Q: What is the target, and where does the binder sit?

A: It is PRELI domain-containing protein 2-like isoform X1 from Rhopilema esculentum, possibly a single domain of it. A nanobody covers a site made mostly of strands. All structures here, and all gains, losses and ties, are estimated by computation rather than measured.

Q: I have these sequences, numbered sequentially along each chain, without an antibody scheme.

Target: MQREGDSTQIDGLGGSQTGKWQNMVLKAEFSHLFKFPFSKVVEAYFKKYEGGRDPNVQGITVDEHWQDKDNGIEYWRRSGKCNNVCPWFLRKFLADPSVFFVEEVILDNVKERLVLHTQNITYSNYIILEEKSEFRRSECNTNWTQFVQQGTIDAKGLGSVSSFVERFAKSFLVQGGSKSVSIMEELLTSHFAC

Starting nanobody: QVQLQESGGGLVQAGGSLRLSCAASGNLSSFRSDGWYRQAPGKEREFVASIFSFGVTIYADSVKGRFTISRDNAKNTVYLQMNSLKPEDTAVYYCAVNRVTQKTKEGFQYYWGQGTQVTVSS

Predicted complex (target, then binder):
Amino acid sequence: MQREGDSTQIDGLGGSQTGKWQNMVLKAEFSHLFKFPFSKVVEAYFKKYEGGRDPNVQGITVDEHWQDKDNGIEYWRRSGKCNNVCPWFLRKFLADPSVFFVEEVILDNVKERLVLHTQNITYSNYIILEEKSEFRRSECNTNWTQFVQQGTIDAKGLGSVSSFVERFAKSFLVQGGSKSVSIMEELLTSHFAC
Amino acid sequence: QVQLQESGGGLVQAGGSLRLSCAASGNLSSFRSDGWYRQAPGKEREFVASIFSFGVTIYADSVKGRFTISRDNAKNTVYLQMNSLKPEDTAVYYCAVNRVTQKTKEGFQYYWGQGTQVTVSS
């Protein structure tokens, strides 16, 4: 199969399941049920990076904060600085000691829904690491909160996506979500233990 | 490399309606916000409305209940439906896209359209 035209060319002789790298997104999904009320889970979310709880996060800055009080909606844009944890085989190309990411946070107090959209800034010309997440009051139990996260990786500037890169990327997204959940569960437990 | 083209402006009587469109082309990321701003003669450019990820919208107090921002992702087009127009809505309306980039220190870059005139007569 020949490449199509332009920068969107996807080469494939055996159709969509060829071993050829395509301009496609690698995806991973993660979910967790917090057995705590939505308001408490939101509080824990905003506190999870405090006090060095995640040693790879060097700092978080609120870049914008906007409120629509009439509709109960709050919006934040935050920037984070993190250690570069890229694997050794990428260190030759991605050598910066720190990487930056950006996060949009949207809180709907009426619907009891918190949505997040996160993407890397550093190296975004070569690789796009993106997460879309949602905390929502559980329909089954109003004292519980459902968390769902979808992470995606677009390695458009790294050439072919090998099985090692794909496996690392999916593991990275899942482990990031799992670490976030662990920090939040610890915070939530601390609130009740006083 | 992002280009924005507004359309839909014009002259309308007070109480009337207009729908502005902003077609975006070029290299657009999924991480962006789209918005409308306006500038009346002799005044600073002011915020009108924005639409963010997940379709969340925020409006300036002066236009709440009268204006509606929406986005058609398939067409890469943002709309501003303006109802119950008042003479004080007279301005040049600009669409804007704020997109992630590593080309700036802030990590974002605004792209602006050329503007479309909206004139509301008494």

What does the binder replacement Q102F in CDR3 do?

A: It is predicted to destabilize the complex. Q102 hydrogen-bonds to the backbone of target Y123 and S124. Phenylalanine cannot, which may explain why this variant has no reliable pose. The start remains the incumbent, our best design so far.

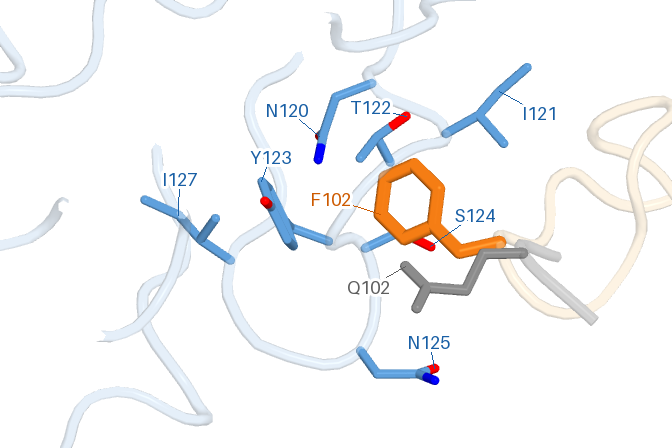
Q102F laid onto the earlier pose near target Y123, S124 and N125, with the old side chain gray, the new orange and target residues blue. Here and below, any dashes link polar atoms that lie close in one sampled model; some don't hold up in repeat predictions, and the text doesn't count them.

Q: And F52Y in CDR2?

A: This is computed to be favorable. F52 rests against target Y75; tyrosine keeps that contact, adds target W66 and hydrogen-bonds to target E64 as the pose shifts. Its hydroxyl seems to suit an aromatic patch bordered by an acid. This variant becomes the incumbent.

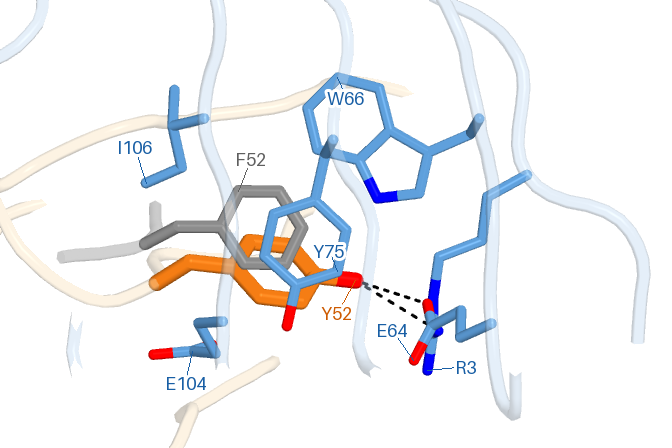
F52Y with target E64, W66 and Y75.

Q: What about S30E with N98H?

A: The pair is far inferior by the score. Binder S30 hydrogen-bonds to target E130, and binder N98 grazes target R77; the variant cannot be placed confidently. Repulsion between glutamates is plausible, but neither replacement is isolated.

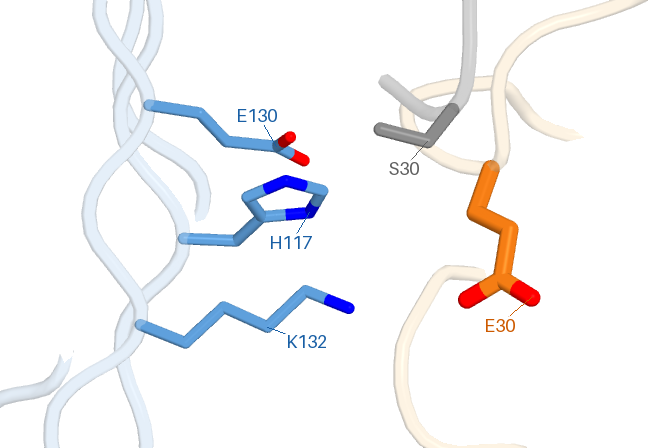
S30E with target H117, E130 and K132.

Q: How does S29F in CDR1 fare?

A: It is computed to be unfavorable. Neither residue touches the target steadily, so the cost looks indirect: the pose moves, binder Q102 loses its bond to target Y123, and binder F108 leaves target R77.

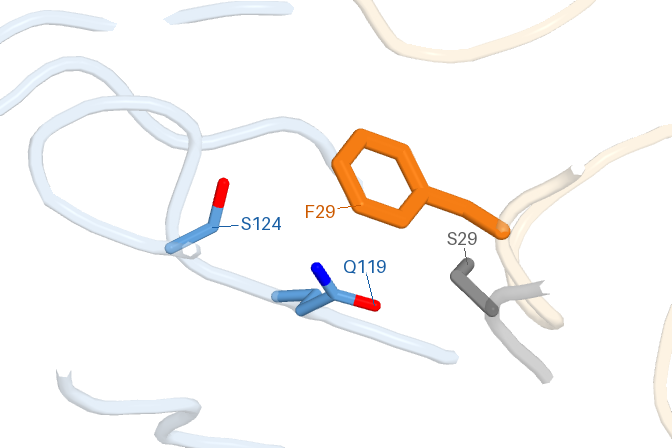
S29F with target Q119 and S124.

Q: And Y110N in CDR3?

A: The score is essentially unchanged. Neither side chain makes a lasting target contact, and the incumbent keeps Y110.

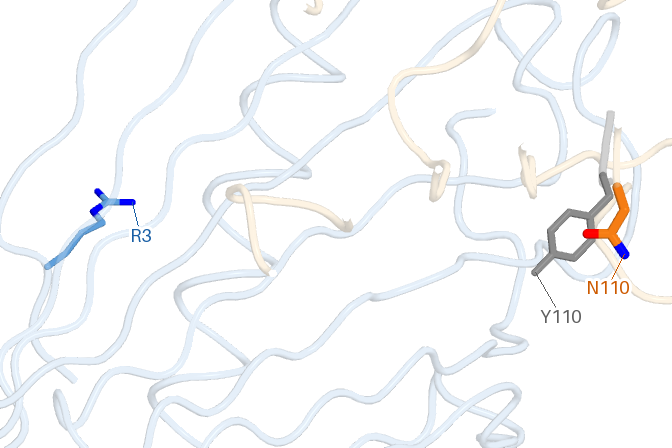
Y110N with target R3.

Q: What happens with F31Y and Y59F together?

A: They are predicted to destabilize the complex greatly. Binder F31 lies across target V102, E103, E104, H117 and Q119, while binder Y59 only brushes target E4 and G5. No dependable pose emerges afterward, and the blame cannot be divided.

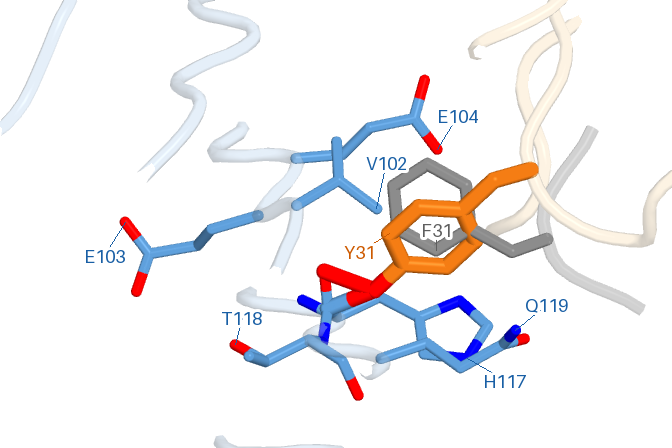
F31Y with target V102, E104, H117 and Q119.

Q: And Y52F with F108I?

A: By the score, this variant is far inferior, and its pose is uncertain. It removes the hydroxyl that bonds to target E64 and the ring lying against target R77. Since it equals the start plus F108I, the loss of a clear pose suggests that ring matters, perhaps because aromatic faces suit arginine.

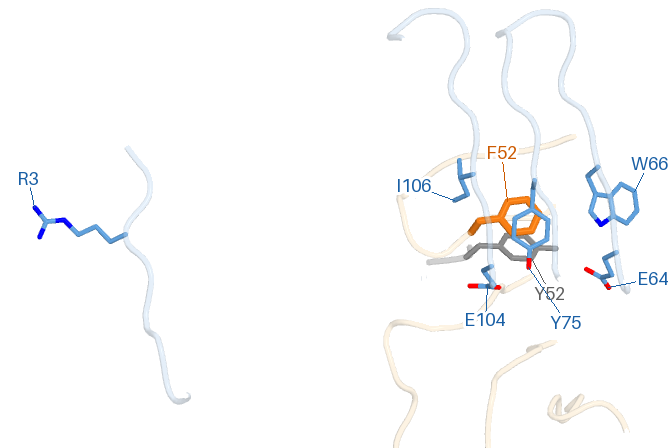
Y52F with target E64, W66 and Y75.

Q: What does Y110W do?

A: It is computed to be unfavorable. Neither ring contacts the target consistently, and the backbone of binder S53 even gains a hydrogen bond to target E104. The contacts do not explain the result.

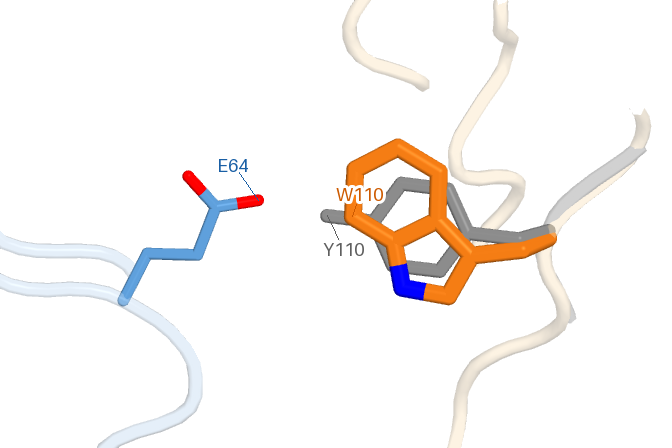
Y110W near target E64, with the old binder laid onto the new pose.

Q: How about S53G with I58D, both in CDR2?

A: Strong destabilization is predicted, with no trustworthy pose. Binder S53 hydrogen-bonds to target E104 and H117, and binder I58 leans on target W66. Losing the hydroxyl, trading a hydrophobic contact for a charge, or both could be responsible.

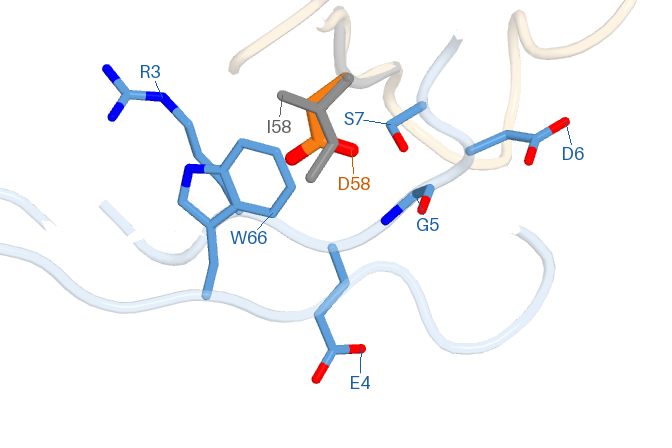
I58D laid onto the earlier pose near target E4, D6 and W66.

Q: And N98G in CDR3?

A: It is predicted to stabilize the complex greatly. N98 only skims target R77, and glycine has no steady contact, but the pose shifts. Binder S29 gains a hydrogen bond to target Q119, while binder S33 and the S53 backbone gain bonds to target E104. Those from binder Y52 to target E64 and binder Q102 to target Y123 disappear. Removing the side chain may let the loops settle better. The incumbent now carries F52Y and N98G.

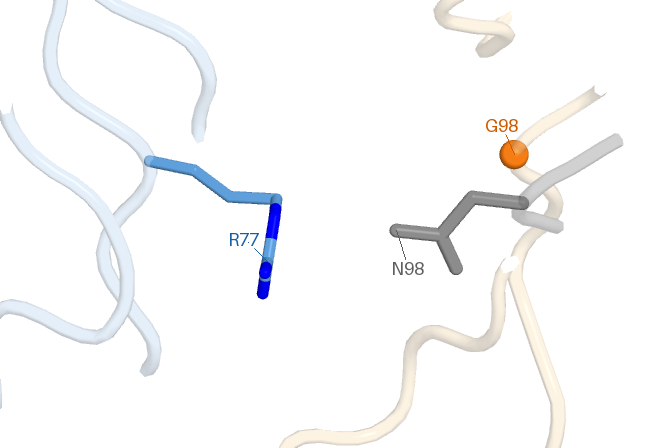
N98G with target R77.

Q: What does F31Y do alone in this background?

A: It is inferior by the score. Tyrosine stays on the same patch but loses target E103 and T118, and a bond from binder Y110 to target E64 also goes. The patch apparently accommodates an added hydroxyl poorly.

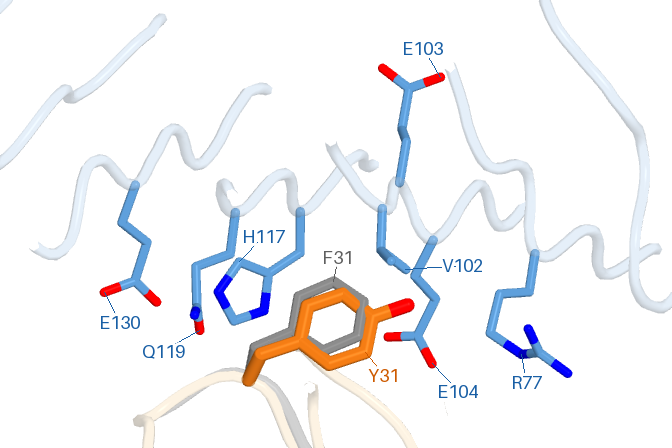
F31Y with target V102, E103, E104, H117 and Q119.

Q: And R32Y, next door in CDR1?

A: That replacement is predicted to destabilize the complex. Both residues scarcely reach target E104, but binder S29 loses its bond to target Q119, suggesting an indirect effect through the loop.

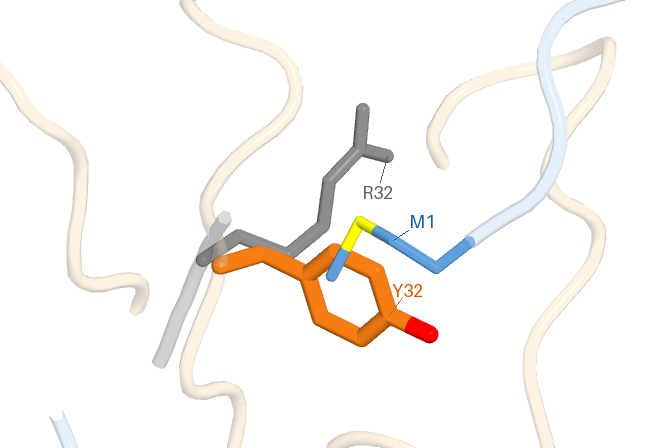
R32Y with target M1.

Q: What about I58R with Q102A?

A: The pair is superior by the score. Binder R58 retains isoleucine's contact with target W66 but not I73. Binder A102 gives up glutamine's bond to target S124 and hardly touches I121. Elsewhere, binder Y52 regains target E64, and binder F54 and V56 gain target H117 and W66 respectively, although some contacts with target E104 lapse. The benefit may lie in this CDR2 adjustment, but neither replacement can be credited alone. Both enter the incumbent.

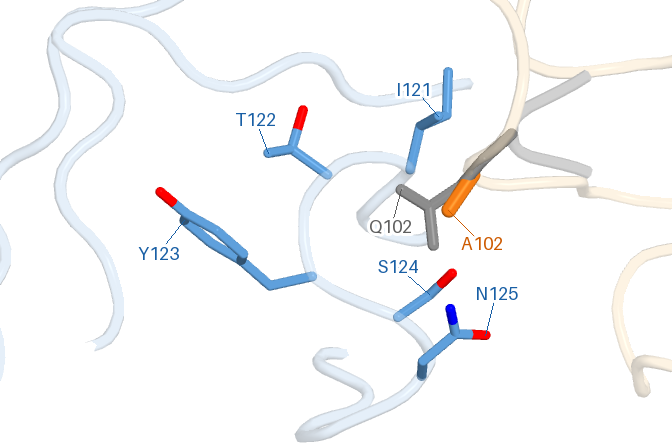
Q102A with target I121, S124 and N125.

Q: And V100I in CDR3?

A: It is computed to be neutral. Valine touches target I121; isoleucine also reaches target V102 and Q119, without evident benefit. V100 stays.

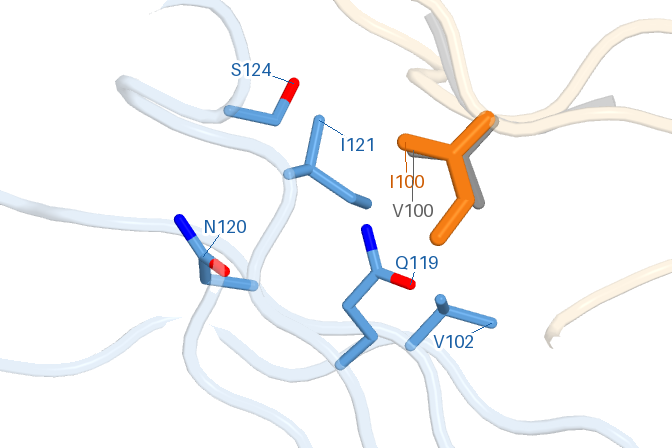
V100I with target V102, Q119 and I121.

Q: How does Y52G fare?

A: It is computed to be highly unfavorable. Tyrosine hydrogen-bonds to target E64 and W66 and nestles against W66 and Y75, whereas glycine merely grazes target E104. Neighboring contacts rearrange, and binder K64 loses its salt bridge to target D70. The ring appears to anchor CDR2.

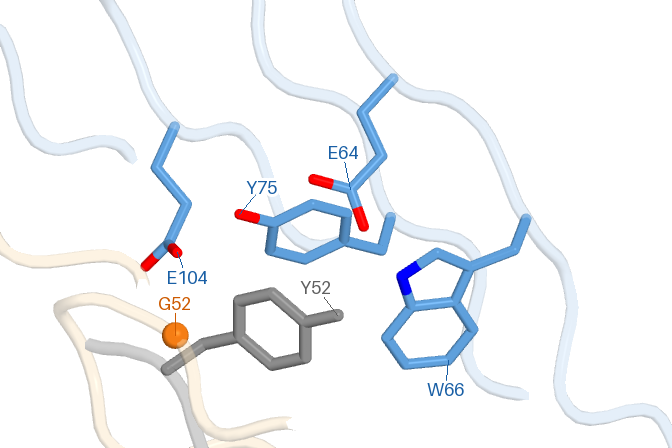
Y52G with target E64, W66, Y75 and E104.

Q: What about S29F with G98R?

A: This variant is far inferior by the score. Binder S29 lightly touches target Q119, while F29 finds no steady partner. Unlike glycine, binder R98 forms a salt bridge with target E64, but it also approaches the positive target R77. Repulsion or bulk may outweigh the bridge.

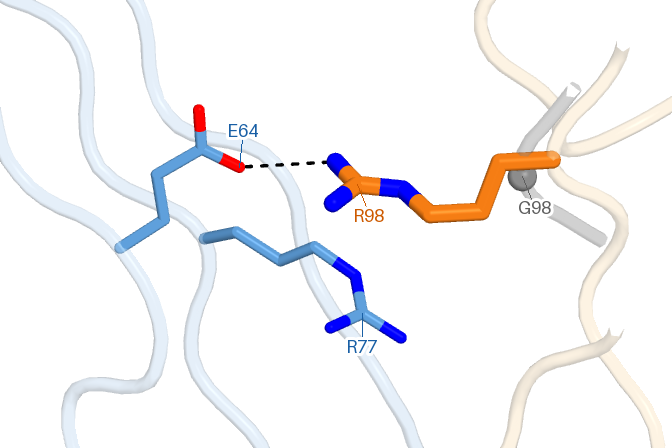
G98R with target E64 and R77.

Q: And S29F alone on this incumbent?

A: It roughly ties by the score, so S29 stays. The ring trades a faint contact with target Q119 for packing against target S124 and I128. This points to G98R as the problem in the pair, and suggests that the earlier cost of S29F depends on background.

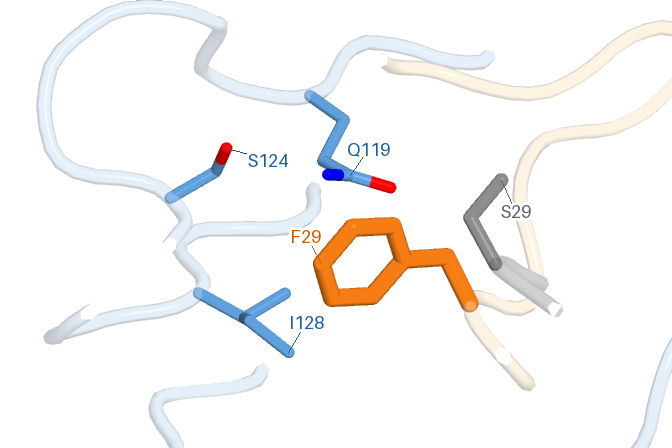
S29F with target Q119, S124 and I128.

Q: What does F54V in CDR2 do?

A: It is predicted to destabilize the complex. Phenylalanine spans target V115, L116, H117 and K132, while valine reaches only target I106 and V115. The smaller side chain probably covers these strands less well.

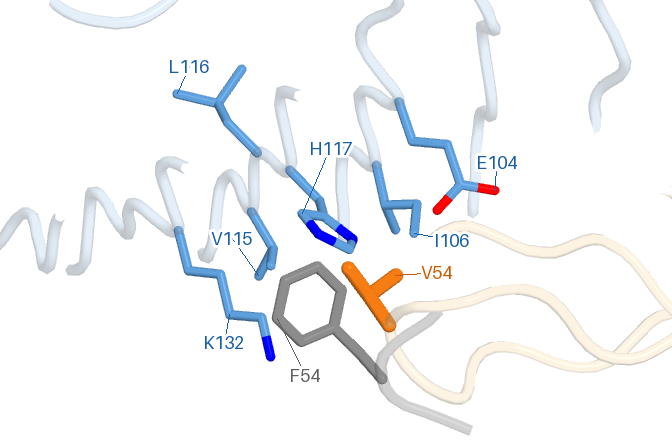
F54V with target I106, V115, L116, H117 and K132.

Q: Which design is best overall?

A: The incumbent carrying F52Y, I58R, N98G and Q102A. It is far superior to the start by the score, and its interface is predicted with confidence.

Final nanobody: QVQLQESGGGLVQAGGSLRLSCAASGNLSSFRSDGWYRQAPGKEREFVASIYSFGVTRYADSVKGRFTISRDNAKNTVYLQMNSLKPEDTAVYYCAVGRVTAKTKEGFQYYWGQGTQVTVSS

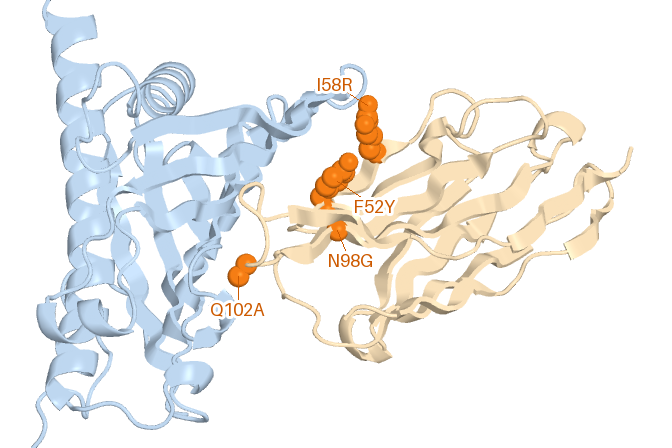
The final complex, with the target pale blue, the binder pale orange and side chains differing from the start as orange spheres.

Q: What does this target want from a binder?

A: The predictions favor aromatic rings across its strands: binder F31 over target V102 and H117, binder Y52 at target E64, W66 and Y75, binder F54 over target V115 and K132, and probably binder F108 against target R77. Small hydroxyl groups accompany them, with binder S30 bonding to target E130 and binder S53 to target E104 and H117, though neither serine is replaced alone. Binder V56, R58 and V100 add packing, and framework K64 pairs with target D70.

The predictions also favor glycine at binder position 98, and R58 and A102 as a pair. On the binder, they argue against arginine at 98, a hydroxyl on ring 31, small residues at 52 or 54, and introducing Y32, F102 or W110.